Client: What is the target, and where does the binder sit?

Consultant: It is a PqqD family protein from Bacillota. The modelled site spans a helical face and the neighbouring strands and loops. All structures and binding effects here are computed, and however plausible, none is measured.

Client: The target sequence is MKKNNNVISENYLERKPARPEGISWSADENGIVTLDIENTGAFNRIAQKLLKKPKVTHIHLDEIGSFVWPLLDGEKNIIELGKEVEKHFGEKANPLYERLAKYFQILDSYHFVEWK

My starting nanobody is DVQLQASGGGSVQAGGSLRLSCVASQNITTIAWMGWYRQVPGSQRERVALINPKHTLYAGSVEGRFTISRDNAKNSIYLQMNNLKPEDSAVYYCRAITSPDYWGQGTQVTVSS

The predicted pose of the binder on its target:
Amino acid sequence: MKKNNNVISENYLERKPARPEGISWSADENGIVTLDIENTGAFNRIAQKLLKKPKVTHIHLDEIGSFVWPLLDGEKNIIELGKEVEKHFGEKANPLYERLAKYFQILDSYHFVEWK
Amino acid sequence: DVQLQASGGGSVQAGGSLRLSCVASQNITTIAWMGWYRQVPGSQRERVALINPKHTLYAGSVEGRFTISRDNAKNSIYLQMNNLKPEDSAVYYCRAITSPDYWGQGTQVTVSS
Repeated sequence: MKKNNNVISENYLERKPARPEGISWSADENGIVTLDIENTGAFNRIAQKLLKKPKVTHIHLDEIGSFVWPLLDGEKNIIELGKEVEKHFGEKANPLYERLAKYFQILDSYHFVEWK
Repeated sequence: DVQLQASGGGSVQAGGSLRLSCVASQNITTIAWMGWYRQVPGSQRERVALINPKHTLYAGSVEGRFTISRDNAKNSIYLQMNNLKPEDSAVYYCRAITSPDYWGQGTQVTVSS
């Protein structure tokens, strides 16, 4: 079984995530982030034409995910980001790096992260 | 959409203080994350401080010396900079972290030894 694409490798945690340009998102007055996922696959585009409506799926980040989102500027790696999360959330963030790795895997699957 | 006007820069001796202001062109209650960044020529822009309704975050090099604050009624954020050092000299930019991001034009801070 290959593990080079699994989370929590040292090489993975040393990557520097950044928010891509042009993606749609917002935050509420408490700082909770919602990411907007356009249904842009070929099947989704066909369904949108047949239904005559655009479809956007909303992903609501939790408090820690919302805290991390604005920090994604390509300057800090995941280890450094984790230190900020631990400082502000303490034990509430545990298990810290498993949660961060999953967070970035999910963002990566939706093309909401670029790696510098 | 959002215009940011930064001010309050200037020249000061090491150990001195400055207060930066950033006024937004619209109501900032819907802009959850705002902050200050700085850049010296030839270097990458670095994050100095961020603020949202529940959290403040500081670069390690400025923690304990700088304080970010927010006044929604004045559509403003501030950076109180105390005990300034020559390495704090930079152009300081305010930022509204939104989709898309908005940046102010910057204000120069120069700290002499």

Numbering runs sequentially along each chain, with no antibody scheme. In CDR2, N52 grazes target G31, while L57 packs on the target's helical F67 and L71. Would N52S+L57I make the complex more or less stable?

Consultant: More stable, by prediction, so this mutant becomes the reference, the design that substitutions are made on and compared with. S52 has no steady contact, while I57 keeps both partners and adds target E84. A branched side chain may fit that face better, though either substitution could be responsible.

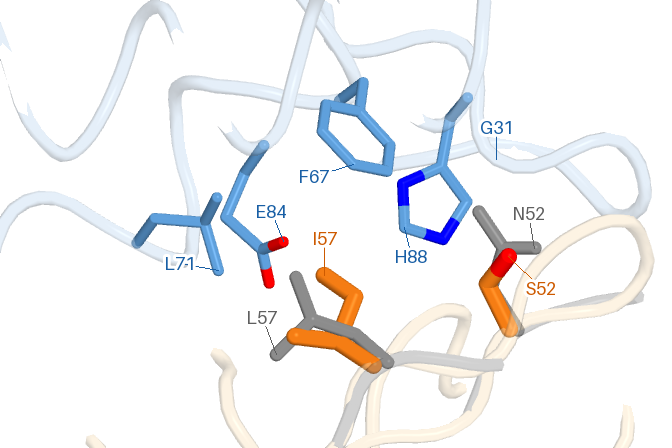
L57I and N52S near target F67, L71 and E84, with old side chains gray, new ones orange and target residues blue. Only one of the repeated predictions is pictured each time, with dashes for its possible hydrogen bonds; a bond that most other predictions lack is treated as absent in the text.

Client: P53 in CDR2 rests on the target's loop residues E29 and N30. Is P53G tolerated without loss of affinity?

Consultant: No, predicted affinity falls sharply. G53 only brushes target E29. Elsewhere a few contacts form, but framework R47 loses its salt bridge to target D73, and T56 in CDR2 its backbone hydrogen bond to target H88. Glycine may leave CDR2 too flexible.

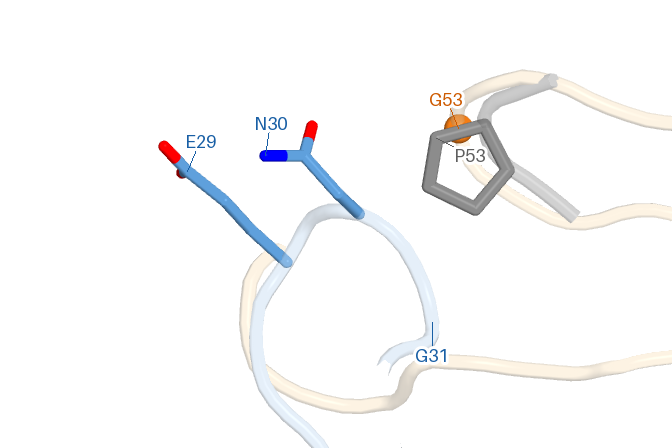
P53G beside target E29, N30 and G31.

Client: Y58 in CDR2 skims target E84. S99 in CDR3 hydrogen-bonds to the backbone of target I23 and packs on target W25. Would I regret ordering Y58L+S99K?

Consultant: Probably; predicted binding is much worse. L58 still skims target E84, and K99 keeps serine's contacts while adding a hydrogen bond to the backbone of target E21. These contacts don't explain the loss.

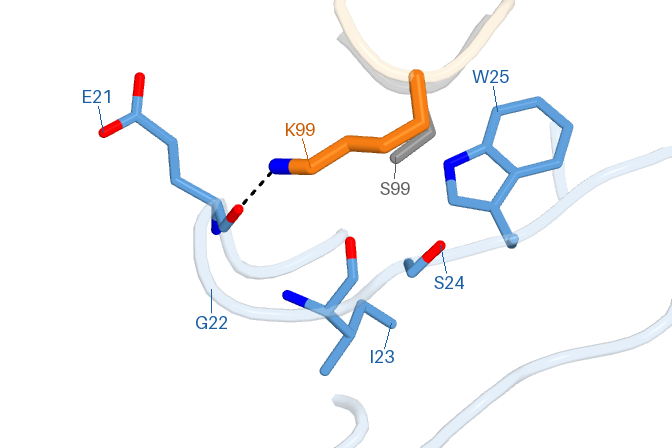
S99K beside target E21, I23 and W25.

Client: T98 in CDR3 lightly touches target W25. What would T98W do to the stability of the complex?

Consultant: The model has it less stable. W98 packs on target S26, and binder P53 picks up target G31. Added contact doesn't help, perhaps because the bulky ring disturbs how CDR3 lies against the strand.

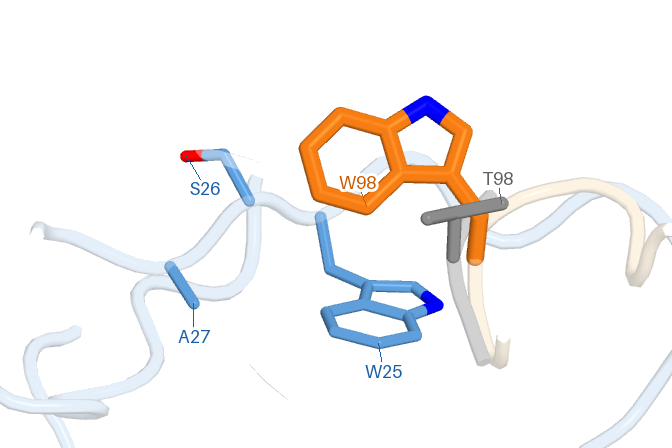
T98W beside target W25, S26 and A27.

Client: H55 in CDR2 packs against target F67, H88 and F89. Does affinity survive H55S?

Consultant: No, a loss is predicted. S55 hydrogen-bonds to target H88 but gives up the packing, and binder T56 loses its bond to that histidine. This aromatic cluster seems to prefer a ring.

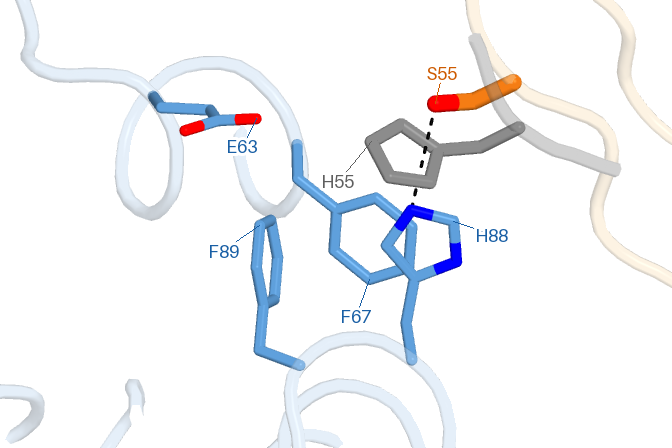
H55S beside target F67, H88 and F89.

Client: Back at P53, against target E29 and N30, is P53S an order I'd regret?

Consultant: Not really; expected binding is about unchanged, and the reference keeps proline. S53 hydrogen-bonds to the backbone of target E29, which may offset the lost packing. So the ring looks dispensable, even though glycine fares badly.

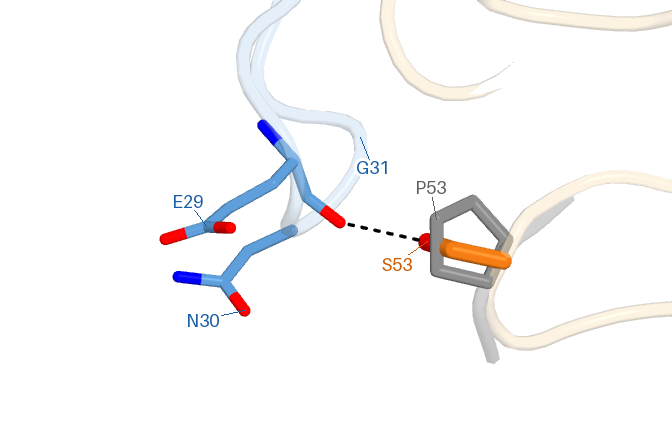
P53S beside target E29, N30 and G31.

Client: In CDR3, T98 grazes target W25 and D101 forms a salt bridge with target R19. Is the complex more or less stable with T98F+D101E?

Consultant: Far less stable, the prediction says. The model cannot place this mutant reliably, so its contacts are unknown. Bulk at 98 is a suspect, given T98W, but this pair cannot settle that.

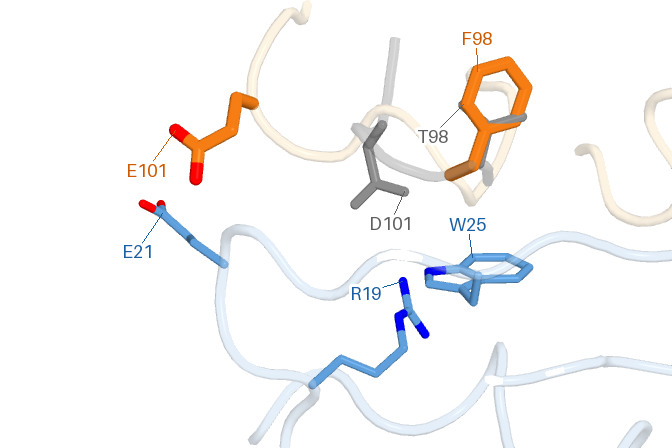
T98F and D101E, laid onto the earlier design's pose, near target R19, E21 and W25.

Client: T30 in CDR1 brushes target A27, and Y58 brushes target E84. Is T30I+Y58H tolerated?

Consultant: Yes, with predicted affinity about the same, so the reference stands. Neither new residue holds a steady contact, which suggests both positions are peripheral.

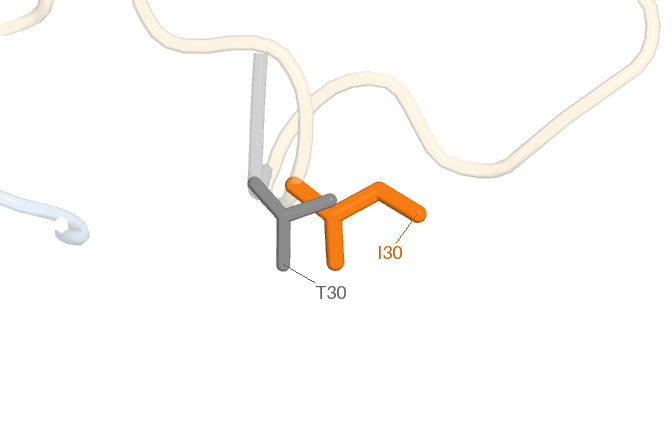
T30I, with no target residue close enough to be drawn.

Client: P53 lies on target E29 and N30, and D101 pairs with target R19. Would I be sorry to order P53E+D101Q?

Consultant: Probably; computed binding is far worse, with no trustworthy pose. Glutamate might be repelled by target E29, and neutral glutamine cannot form a salt bridge. Either or both could be at fault.

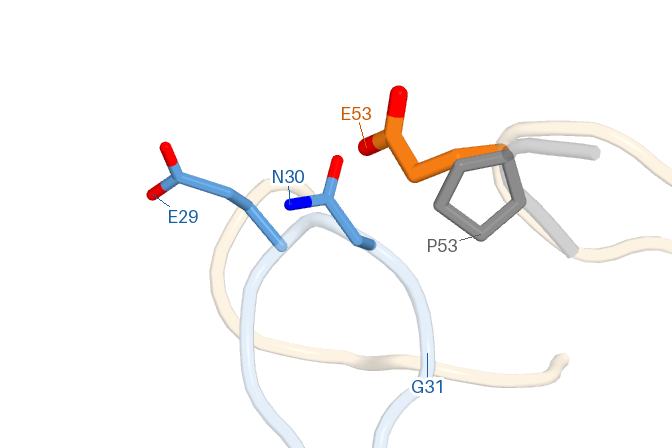
P53E, laid onto the earlier design's pose, near target E29, N30 and G31.

Client: H55 sits against target F67, H88 and F89. Would H55Y leave the complex more or less stable?

Consultant: About equally stable in the model, so histidine stays. Y55 keeps all those partners and adds a hydrogen bond to target E63. Set beside H55S, this suggests that aromatic packing matters more here than an extra hydrogen bond.

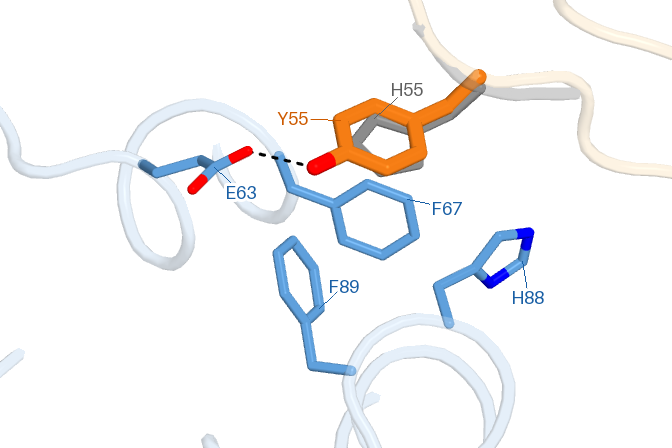
H55Y beside target E63, F67, H88 and F89.

Client: P53 contacts target E29 and N30, while S99 holds target I23 and W25. Can the binder take P53G+S99D without losing affinity?

Consultant: No, the predicted loss is large, and no dependable pose emerges. P53G is very damaging alone, so this says little about aspartate at 99.

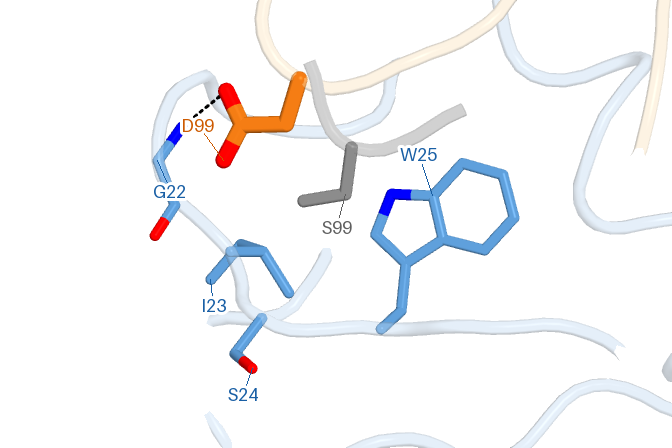
S99D beside target I23, S24 and W25.

Client: R95 in CDR3 lies near target R19, a like charge, and S99 bonds to the backbone of target I23. Would I regret R95F+S99T?

Consultant: Probably; binding is expected to be much weaker. F95 makes no steady contact, and T99 hydrogen-bonds to target W25 in place of the I23 backbone. Any relief from repulsion seems outweighed, perhaps by that lost bond, perhaps by a structural role for the arginine.

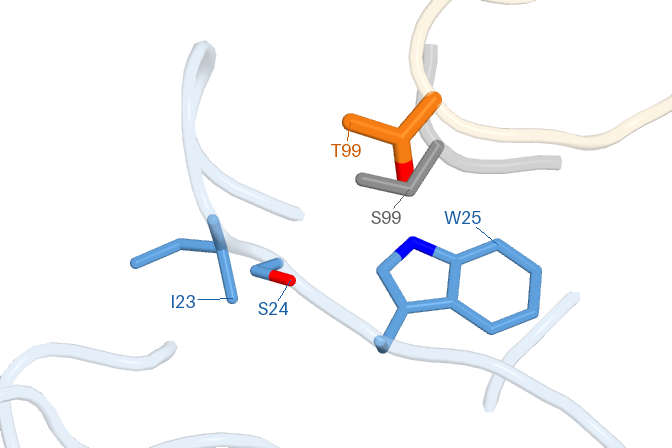
S99T beside target I23, S24 and W25.

Client: T29 in CDR1 just reaches target E29, and T56 makes a backbone hydrogen bond with target H88. How stable would the complex be with T29G+T56Y?

Consultant: Less stable, as modelled. Both contacts persist, so they offer no explanation.

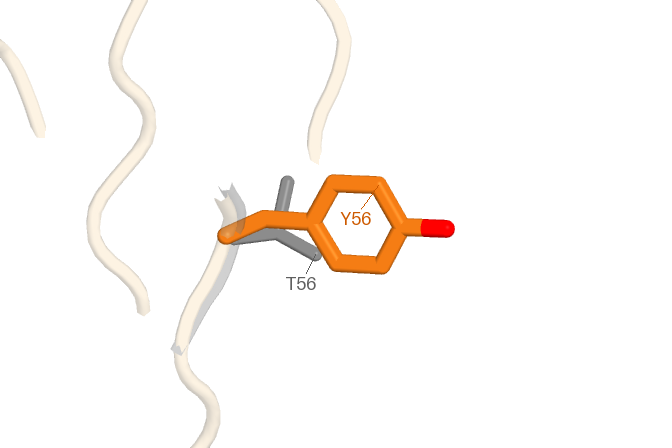
T56Y, with no target residue near enough to be shown.

Client: H55 packs on the target's aromatic cluster, and T98 skims target W25. Is H55S+T98Y tolerated?

Consultant: No, predicted affinity drops steeply. S55 again trades packing for a bond to target H88, and Y98 hardly meets target W25. Binder R47 switches its salt bridge from target D73 to E84, and binder T56 loses its bond. The drop exceeds that of H55S alone, suggesting that a ring at 98 adds harm.

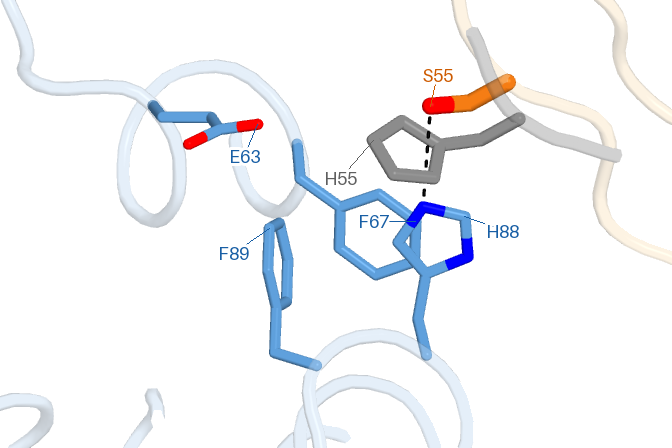
H55S near target F67, H88 and F89.

Client: K54 in CDR2 grazes target N30 and E63, and I57 packs on target F67, L71 and E84. Is K54H+I57V something I'd regret ordering?

Consultant: No, it improves predicted binding and becomes the reference. H54 packs on target N30, V57 keeps isoleucine's partners, and binder R47 gains packing on target L71. Histidine may settle against the loop better than flexible lysine, but the two substitutions aren't separated.

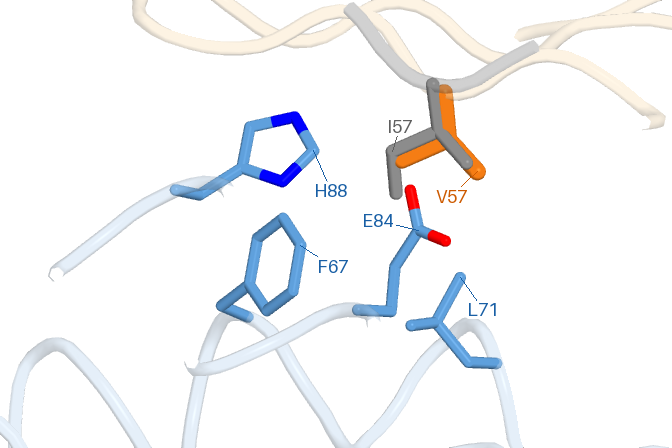
I57V beside target F67, L71 and E84.

Client: S99 bonds to the backbone of target I23 and leans on target W25. Would S99G make the complex more or less stable?

Consultant: Less stable, by prediction. G99 only brushes those residues. Serine's hydroxyl probably helps anchor CDR3, though K99 also bonds there in a poorly rated mutant, so size and fit may matter too.

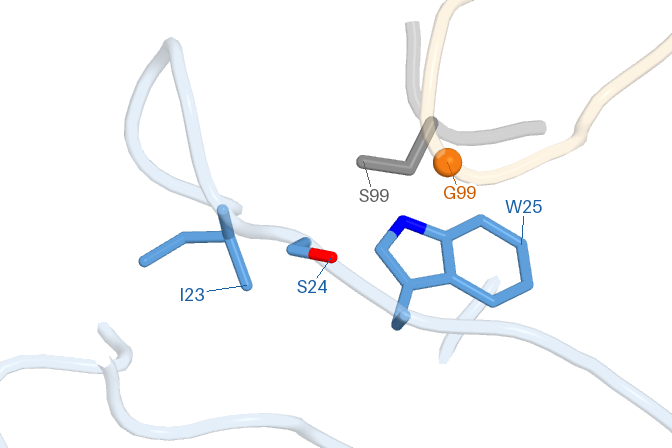
S99G beside target I23, S24 and W25.

Client: W33 in CDR1 packs on target F67 and P70. Is W33H tolerated without loss of affinity?

Consultant: Yes, and predicted affinity even improves, making this the reference. H33 leaves target F67, keeps P70, and both packs on target G31 and hydrogen-bonds to its backbone. Binder L50 now reaches target P70, and binder R47 forms a backbone hydrogen bond with target E75. The smaller, polar ring may let the binder reseat. That apparently outweighs losing the contacts of binder H55 with target F89 and binder T56 with target H88, and bringing binder E46 near the like-charged target E75.

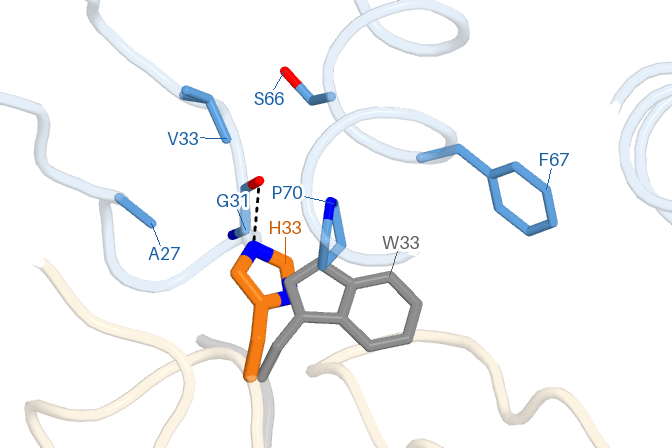
W33H beside target G31, F67 and P70.

Client: D101 makes its salt bridge with target R19. Would I regret D101E?

Consultant: Not really; computed binding is about unchanged, and aspartate stays. E101 keeps the bridge, so either acid seems to serve. That points toward T98F in the earlier pair, although the reference has since changed.

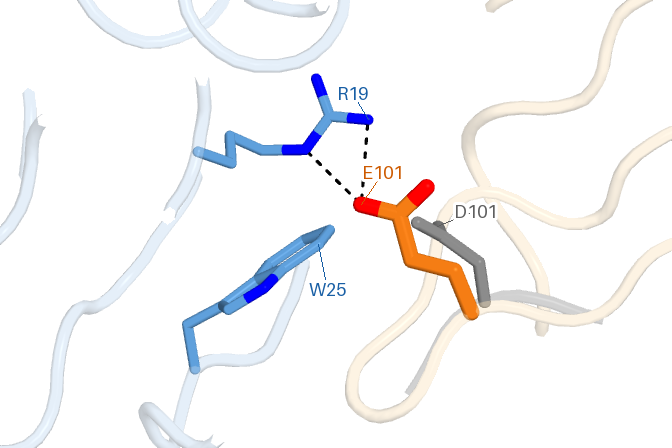
D101E beside target R19 and W25.

Client: A32 in CDR1 lightly touches target A27, D28 and G31, and S99 holds target I23 and W25. Is the complex more or less stable with A32S+S99D?

Consultant: Much less stable in the prediction. S32 grazes target W25 and A27, while D99 packs on target I23 without the hydrogen bond. Binder H54 gains a bond to the backbone of target N30, but binder H33 loses its bond to target G31. Aspartate, normally unable to donate a hydrogen bond, may be a poor stand-in for serine, though A32S could contribute.

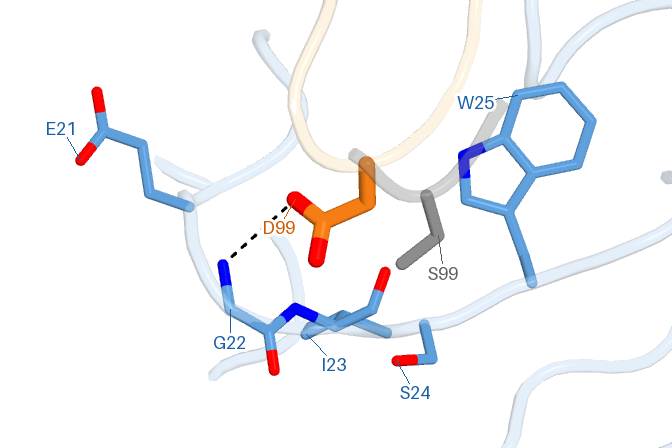
S99D beside target E21, I23 and W25.

Client: Which design comes out best overall?

Consultant: The one carrying W33H+N52S+K54H+L57V, with a confidently modelled interface and far better predicted binding than the start. Its sequence is DVQLQASGGGSVQAGGSLRLSCVASQNITTIAHMGWYRQVPGSQRERVALISPHHTVYAGSVEGRFTISRDNAKNSIYLQMNNLKPEDSAVYYCRAITSPDYWGQGTQVTVSS

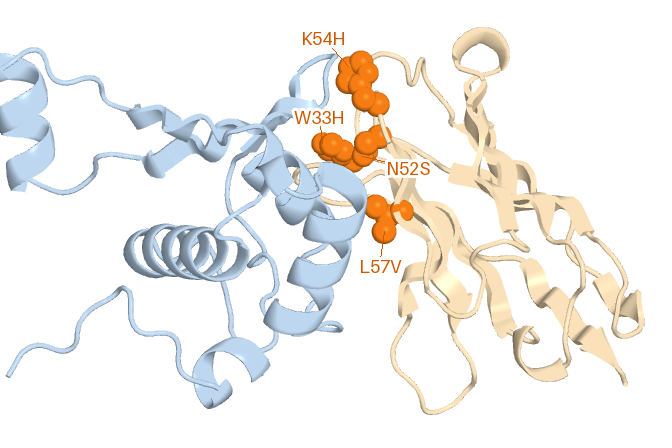
The whole final complex, with the target pale blue, the binder pale orange and side chains that differ from the start as orange spheres.

Client: So what does this target want from a binder?

Consultant: On the helical face, the predictions favor an aromatic ring at binder 55 against target F67 and H88, and a branched hydrophobic residue at 57 against target F67 and L71. Toward the target's E29 to G31 loop, they favor histidine at 33, proline or serine at 53, and possibly histidine at 54. In CDR3, they favor serine at 99 for the backbone of target I23, and an acid at 101 for target R19.

The best model also has binder I97 packing on target W25 and P70, with salt bridges from binder R47 to target D73 and from binder E63 to target K87, though no mutant varies those positions. The predictions argue against glycine at 53, serine at 55, large aromatics at 98 and replacing S99, where every mutant fares worse, although only glycine is tested alone.